Student: The target is the DNA starvation/stationary phase protection protein from Bacteroidia: MNIKNQKLTEKLNQLLADYQIYYQNLRGLHWNVKGPQFFMLHEKYEELYNEAAEVIDEIAERILMVGGQPLHTFEDYLKTAQLKVVAGVSDGKQGVEVVLDNSRSLLEHFNEILELADGDEGTSALVSDLIGAAEKRIWMLSAYLG

The starting minibinder is: RSDEEILEEAAEYFREIRSVYERLRAEGSPDSREVLRARDEAFDILWDQVDLEEALEALKERYAEVERYQ

Here is the predicted structure of the unmutated complex.
Amino acid sequence: MNIKNQKLTEKLNQLLADYQIYYQNLRGLHWNVKGPQFFMLHEKYEELYNEAAEVIDEIAERILMVGGQPLHTFEDYLKTAQLKVVAGVSDGKQGVEVVLDNSRSLLEHFNEILELADGDEGTSALVSDLIGAAEKRIWMLSAYLG
Amino acid sequence: RSDEEILEEAAEYFREIRSVYERLRAEGSPDSREVLRARDEAFDILWDQVDLEEALEALKERYAEVERYQ
């Protein structure tokens, strides 16, 4: 049990760190967006980062519930995250491509945690909801770009 | 009809609306502004998808609004 919880905590902290990078990437996209899609994308990026902030809190609280300690410093997030920092993107198409890429990376992470969390109903419920939302987001963004 | 099929049909209506907008914009047509609104509304419908059948019907309505510009 402690070894399984340590692996789960490690994966949840990796997800937490990635979500922090995703959150800040979205805020950067929101601040920098320019062009004919400005009003639409400006609003949508804000909706996404507000959702991400809520998910960040849920992941951190889940880590506490399984007996772990959530990462809580910028240094630890940058050291732990696999998702890349994105800077200087103002083009609407490129910004949607960033969200699509980040969403695909997060979806892989959710599926890994779902497999690890077999028998942990609380963690499974959390990531199952995130999987559904990410799949719909990926599909919609792909349709938008195509 | 599966959820995937409904979503794919809805996305096709969005892409048709986007195509009309892009053509009118490239031609310099002032009608592109009316189609721009339909495109943005179609995007919002896809983005906010709560009920797939309702989203599909709403996208069909947005497409009907721009069909005369084809």

All structures and changes in binding here are computed predictions, not measurements.

What does Ala10Val+Asp44Met do to the binder?

Tutor: It scores about level with the start, so neither replacement is kept. Both add hydrophobic surface, in helices 1 and 2 respectively, but neither design can be placed reliably on the target, leaving no contacts to compare.

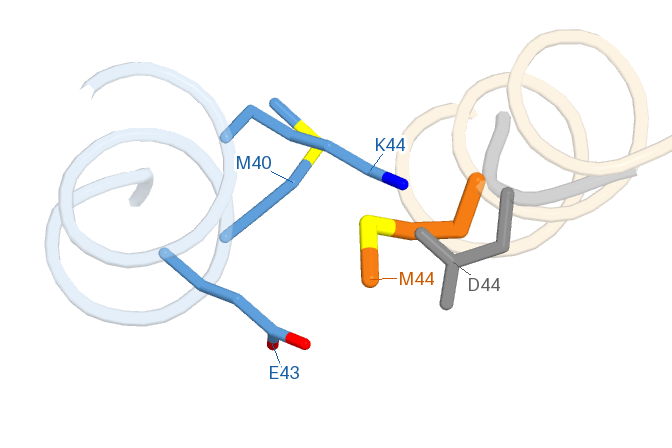
Asp44Met is shown with the old side chain in gray, the new in orange, and target Met40, Glu43 and Lys44 in blue. Each close-up shows one of several predicted models, with close polar atoms joined by dashes; the description keeps to bonds found in a majority of the models.

Student: What about Leu7Lys+Gln49Ala?

Tutor: This mutant is a better predicted binder and becomes the best design so far. A defined binding mode appears. Lys7 in helix 1 lies against target Trp139, while Ala49, in a binder loop, makes a backbone hydrogen bond to target Lys136. Lysine's long, positively tipped chain suits an aromatic ring, though either replacement could be responsible.

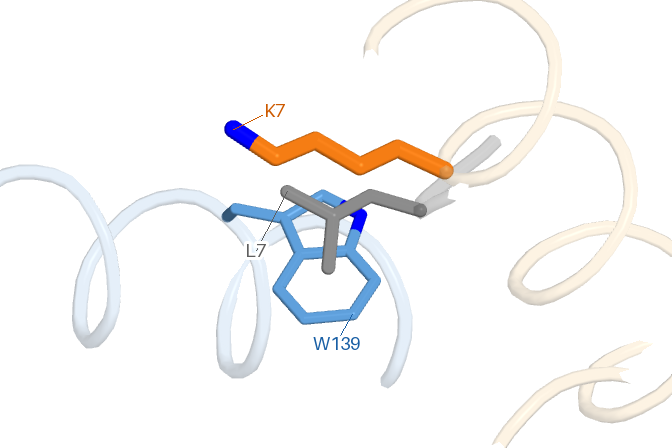
Leu7Lys is shown with target Trp139.

Student: Building on that, how does Phe14Ser+Asp40Gln+Asp44Glu+Ala49Ser fare?

Tutor: It is far inferior by the score, and its placement becomes uncertain. Previously, binder Phe14 in helix 1 rested on target Ala143 and Tyr144, and binder Asp44 formed a salt bridge with target Lys44. Serine cannot fill the space of a phenyl ring, which is a plausible cause, but the other replacements may contribute.

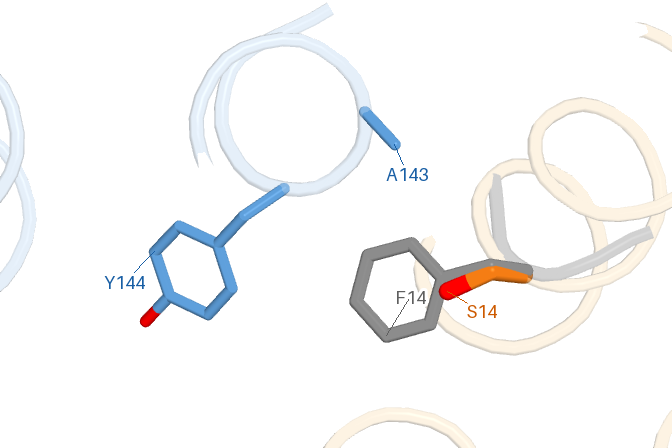
Phe14Ser is overlaid on the earlier design's pose, with target Ala143 and Tyr144.

Student: And Arg15Tyr+Leu46Phe?

Tutor: That pair is predicted to diminish binding. In the best design so far, Arg15 in helix 1 meets target Gly146, and Leu46 in helix 2 meets target Trp139. Rigid rings may fit these places less well, but the mutant has no dependable arrangement in which to check that.

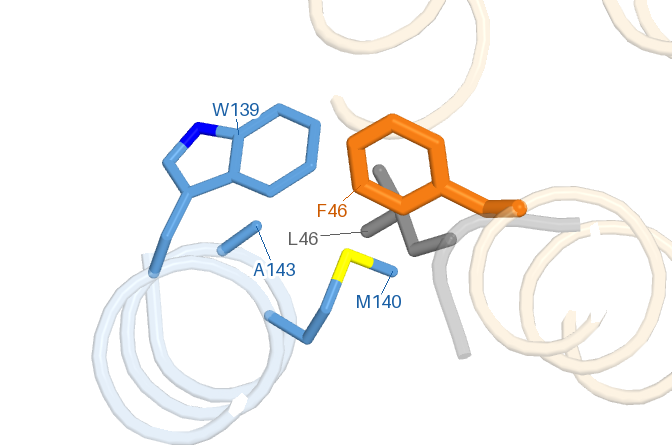
Leu46Phe appears with target Trp139, Met140 and Ala143.

Student: What happens with Arg18Glu+Asp40Gln+Phe43Arg+Trp47Tyr?

Tutor: It is a far poorer predicted binder, with no clear docking position. Binder Phe43 had covered target Met40, Lys44 and Tyr144. Its helix 2 neighbor Trp47 lay against target Lys44, Leu48 and Met140 and hydrogen-bonded to Glu47. Putting a charge and a smaller ring into this largely hydrophobic patch probably hurts. Glutamate also cannot donate the hydrogen bonds that Arg18, in helix 1, made to the target backbone at Tyr144 and Gly146.

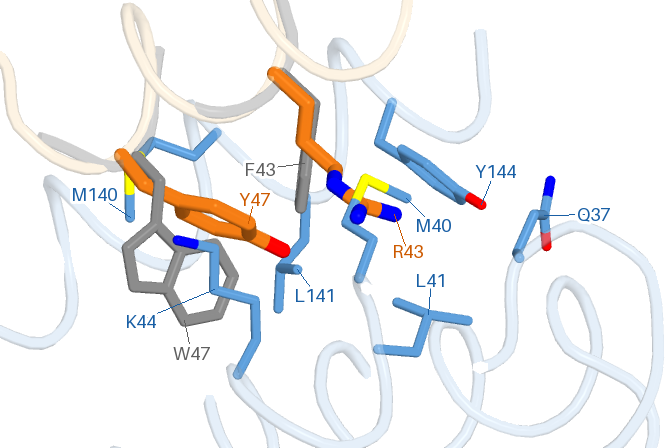
Trp47Tyr+Phe43Arg is overlaid on the earlier design's pose, with target residues including Met40, Lys44, Met140 and Tyr144.

Student: How about Asp44Val+Leu52Val?

Tutor: This mutant is inferior by the score. Val44 gives up the salt bridge and only grazes target Met40, while shortening Leu52 in helix 3 loses its hold on target Trp139. Binder Trp47 also loses its hydrogen bond to target Glu47. New packing elsewhere, against target Met40, Met140 and Leu141, apparently does not compensate.

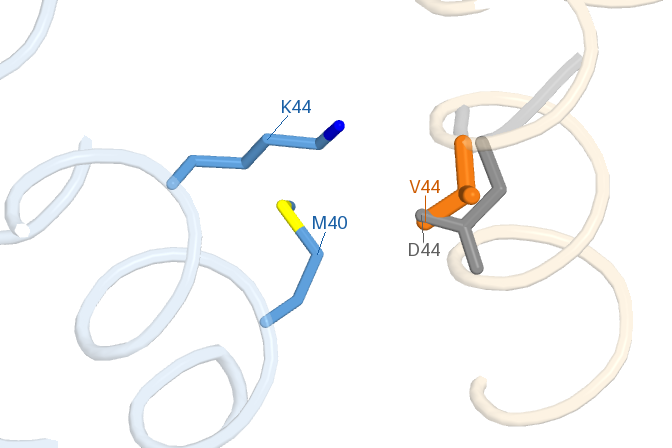
Asp44Val is drawn with target Met40 and Lys44.

Student: What is predicted for Lys7Trp+Ala11Phe+Asp44Trp+Leu46Lys?

Tutor: It is expected to diminish binding sharply, and no reliable complex emerges. Ala11 in helix 1 sat against target Ala143, where phenylalanine may lack room. The mutant also removes the Asp44 salt bridge and replaces Lys7 and Leu46, both partners of target Trp139, so no single cause can be picked out.

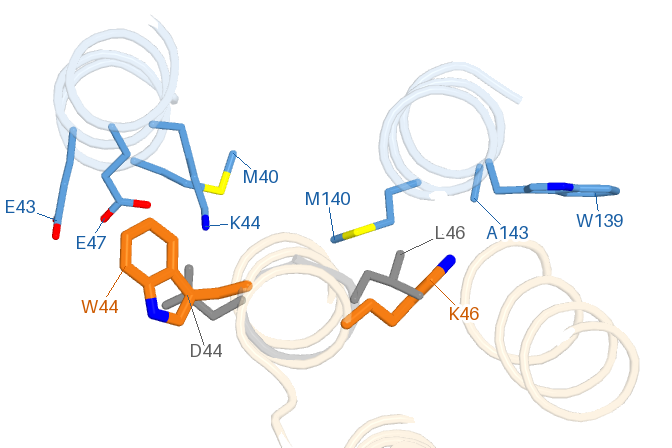
Asp44Trp+Leu46Lys is shown with target residues including Met40, Lys44, Trp139 and Met140.

Student: And for Ala11Met+Arg15Val+Trp47Arg+Asp48Glu?

Tutor: It is far inferior by the score and cannot be positioned with confidence. Binder Asp48 only brushed target Lys44 and Lys136, whereas Trp47 was extensively engaged, so losing that ring is a likelier cause. The helix 1 replacements may also disturb packing at target Ala143 and Gly146.

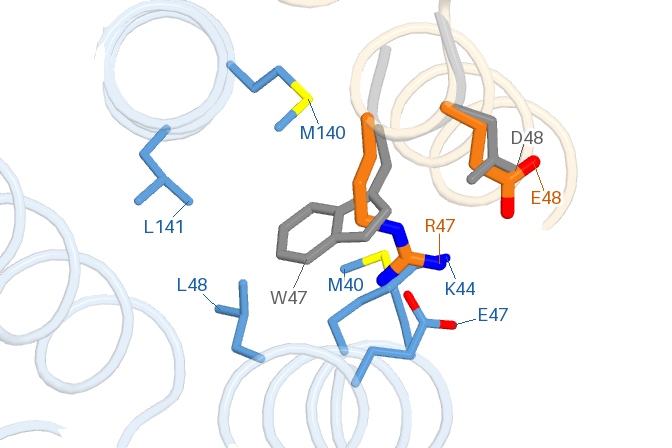
Trp47Arg+Asp48Glu is overlaid on the earlier design's pose, with target residues including Lys44, Glu47, Leu48 and Met140.

Student: What does Arg1Met+Arg39Phe do?

Tutor: It is predicted to boost binding greatly, and both replacements join the best design so far. Binder position 1 has no lasting target contact before or after. In helix 2, however, Arg39 only skimmed target Pro36 and Gln37, while Phe39 settles against Gln37 and Tyr144, suggesting that the ring supplies most of the gain. Binder Arg25 and Leu36 now also reach target Pro36, and binder Asp40 hydrogen-bonds to target Gln37.

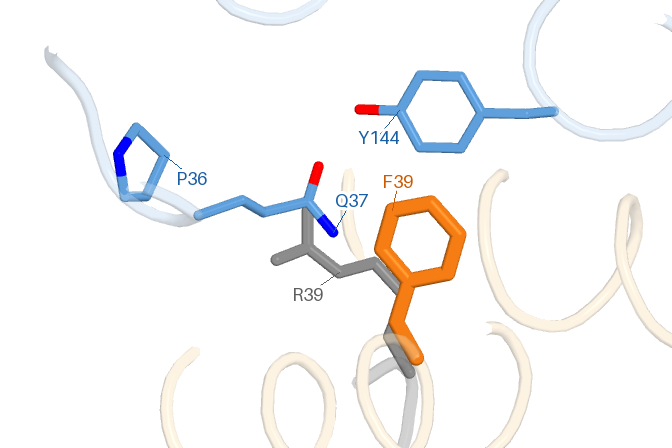
Arg39Phe appears with target Pro36, Gln37 and Tyr144.

Student: How does Ala10Val+Leu46Ala compare with that?

Tutor: It is superior by the score and is carried forward. Val10 reaches target Trp139, which Ala10 did not, while Ala46 lets go of that ring but still touches target Met140. Enlarging one side chain and trimming the other may improve the fit there. Binder Lys7 gains a backbone hydrogen bond to target Trp139, and Ala11 regains contact with target Ala143. In exchange, binder Phe14, Arg18 and Arg25 lose contacts with target Tyr144, Gly146 and Pro36, respectively.

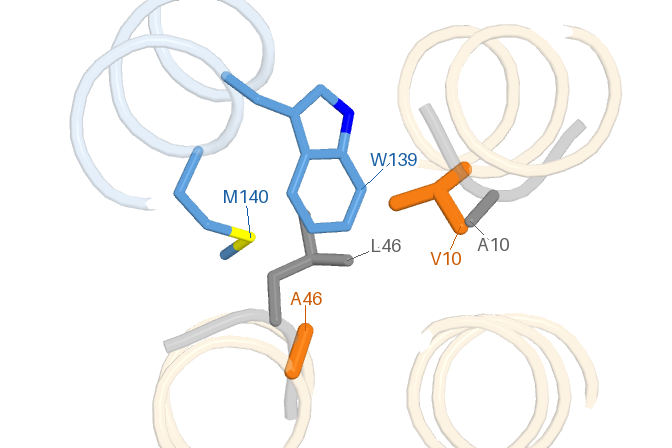
Leu46Ala+Ala10Val is drawn with target Trp139 and Met140.

Student: What about Arg18Trp+Asp44Phe?

Tutor: This is a much poorer predicted binder. Trp18 lies against target Gln37 and Lys93, without arginine's hydrogen bond to the backbone of target Tyr144. Phe44 trades the salt bridge for packing on target Met40, Glu43 and Lys44, and binder Trp47 loses its bond to target Glu47. The missing polar interactions seem to outweigh the added packing.

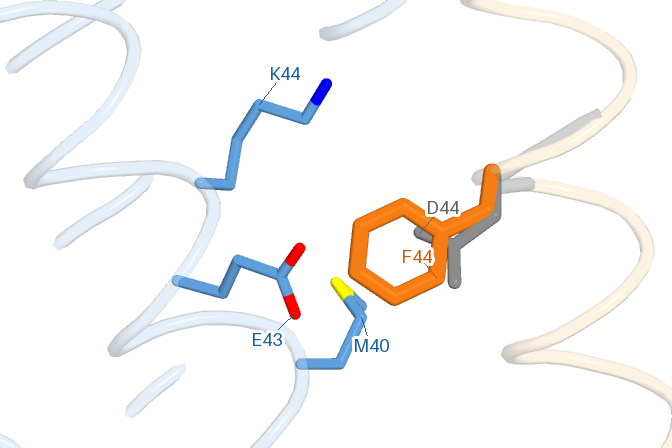
Asp44Phe is shown with target Met40, Glu43 and Lys44.

Student: And Arg18Leu+Ala55Met?

Tutor: It is predicted to diminish binding. Leucine's side chain cannot hydrogen-bond and only grazes the target's last residues, Tyr144 to Gly146. Met55 in helix 3 engages target Trp139 and Met140, where alanine just brushed Trp139, but binder Lys7 loses its backbone bond and Ala11 loses its packing. Either replacement could carry the cost.

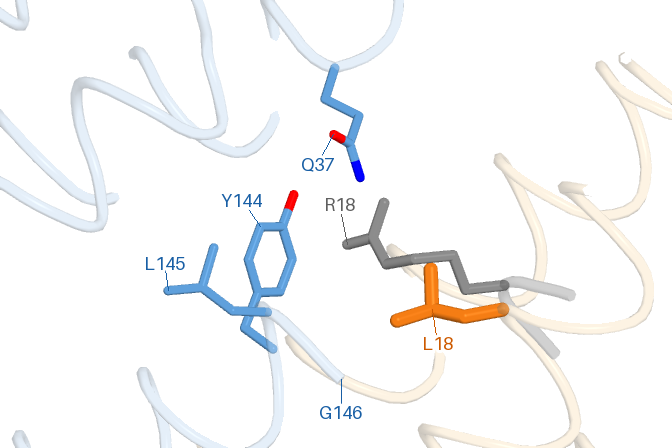
Arg18Leu appears with target Gln37, Tyr144, Leu145 and Gly146.

Student: What comes of Arg37Asp+Asp44Met+Leu52Pro+Ala58Ile?

Tutor: It is a better predicted binder and becomes the best design so far. Binder Asp44 paired with target Lys44 but also sat near the negative charge of Glu43. Met44 lies against both and against target Met40, plausibly easing repulsion while adding packing. Pro52 keeps leucine's contact with target Trp139, and binder positions 37 and 58 remain off the interface. Binder Arg33 gains a hydrogen bond to the backbone of target Pro36, although Trp47 loses its bond to target Glu47.

Methionine cannot take sole credit. It brought no gain alongside Ala10Val in the starting design, so any benefit probably depends on the surrounding interface.

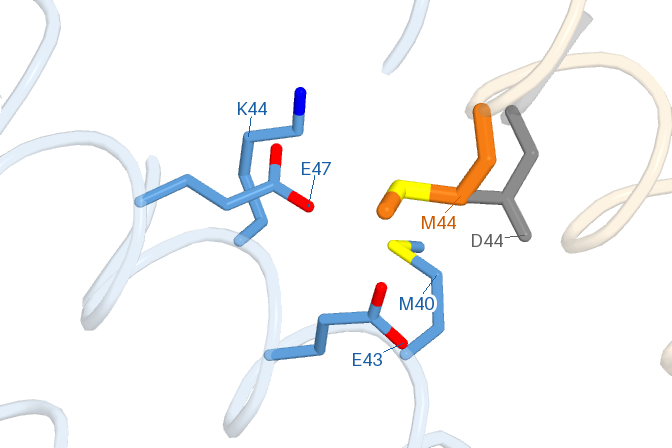
Asp44Met is drawn with target Met40, Glu43, Lys44 and Glu47.

Student: How does Arg18Tyr+Leu36Ile fare?

Tutor: It is inferior by the score. Tyr18 contacts target Lys93 instead of bonding to the Tyr144 backbone. In helix 2, Leu36 spanned target Pro36 and Gln37, whereas Ile36, branched closer to its backbone, reaches only Gln37. Both losses may matter.

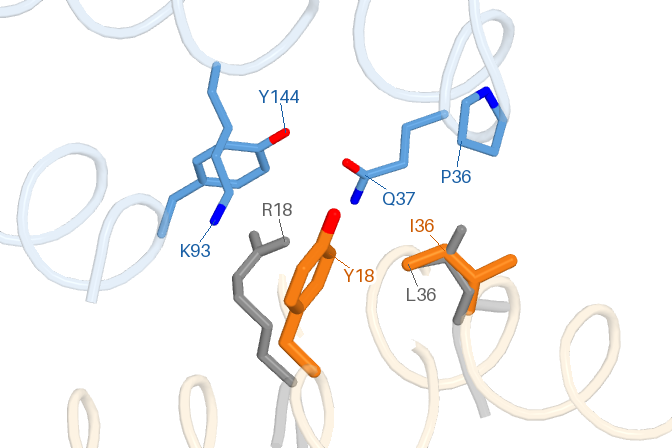
Arg18Tyr+Leu36Ile is shown with target Pro36, Gln37, Lys93 and Tyr144.

Student: What about Lys7Val+Leu36Asn?

Tutor: It is predicted to diminish binding greatly. Val7 still touches target Trp139 but lacks the backbone hydrogen bond. Asn36 replaces leucine's packing with hydrogen bonds to target Gln37 and the Pro36 backbone, while binder Arg33 loses its own bond there. Polar groups must shed water to pair up, so the new bonds may not repay what is lost.

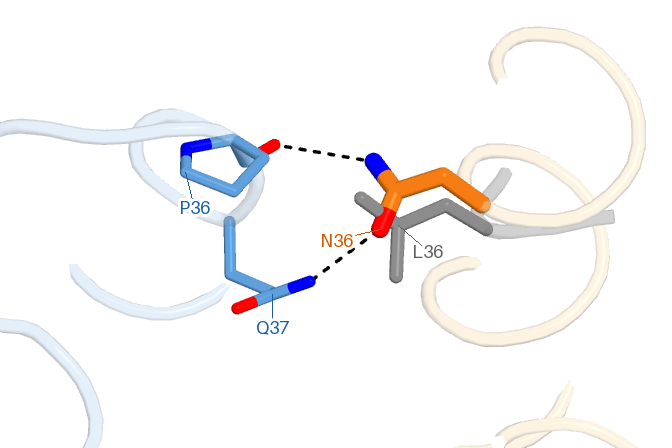
Leu36Asn appears with target Pro36 and Gln37.

Student: And Phe14Tyr+Ala55Thr?

Tutor: That mutant is a far poorer predicted binder. Phe14 rested on target Met140 and Ala143, while Tyr14 shifts to Ala143 and Tyr144. Thr55 touches target Trp139, as alanine did. Binder Arg15 gains a hydrogen bond to the backbone of target Gly146, but Lys7 loses its backbone bond and Trp47 parts from target Leu48. The added bulk and hydroxyl groups may unsettle a close hydrophobic fit.

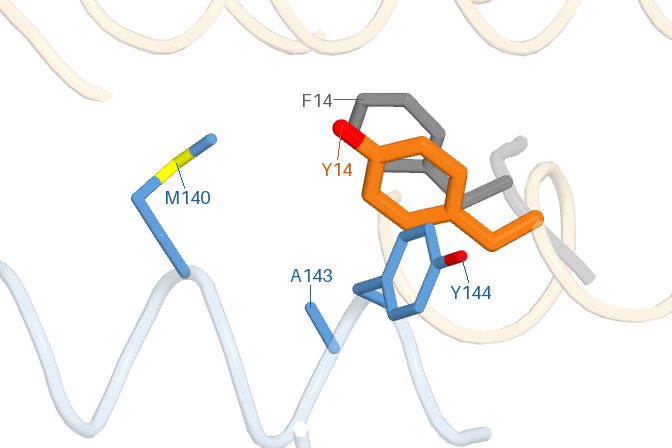
Phe14Tyr is drawn with target Met140, Ala143 and Tyr144.

Student: Which design is best overall?

Tutor: The one carrying Arg1Met+Leu7Lys+Ala10Val+Arg37Asp+Arg39Phe+Asp44Met+Leu46Ala+Gln49Ala+Leu52Pro+Ala58Ile. It is a far better predicted binder than the start, with a confidently modelled interface. Its sequence is: MSDEEIKEEVAEYFREIRSVYERLRAEGSPDSREVLDAFDEAFMIAWDAVDPEEALEILKERYAEVERYQ

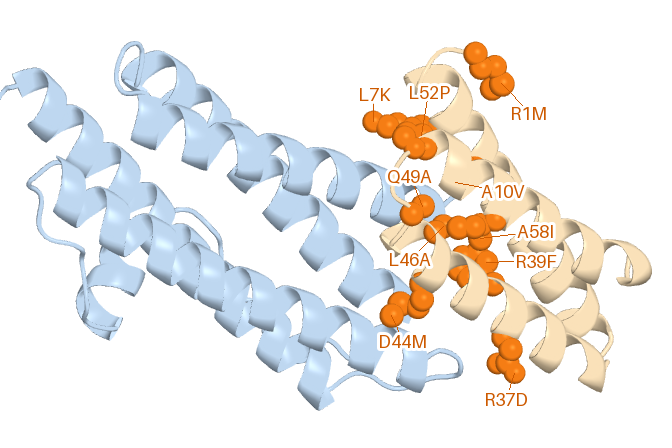
The final complex shows the target in pale blue and the binder in pale orange, with side chains that differ from the start as orange spheres.

Student: So what does this target want from a binder?

Tutor: The predictions favor an aromatic center, with binder Phe14, Phe39, Phe43 and Trp47 covering target Met40, Leu48, Met140, Leu141, Ala143 and Tyr144. Around target Trp139, they favor Lys7 together with compact Val10, Pro52 and Ala55, with alanine also at binder positions 11 and 46.

At the edges, they favor binder Arg18 hydrogen-bonding to the backbone of target Tyr144, and Leu36 lying on the target's Pro36 and Gln37 loop, supported by hydrogen bonds from binder Arg33 and Asp40. Flexible, neutral methionine appears to suit binder position 44, beside the opposite charges of target Glu43 and Lys44. Mutants with valine, glutamate or an aromatic residue there all score lower.

The predictions argue against replacing binder Arg18 or Trp47, putting polar groups at positions 14, 36 or 43, and enlarging Ala11 or Ala55. Because the replacements come in groups, each of these preferences remains an inference.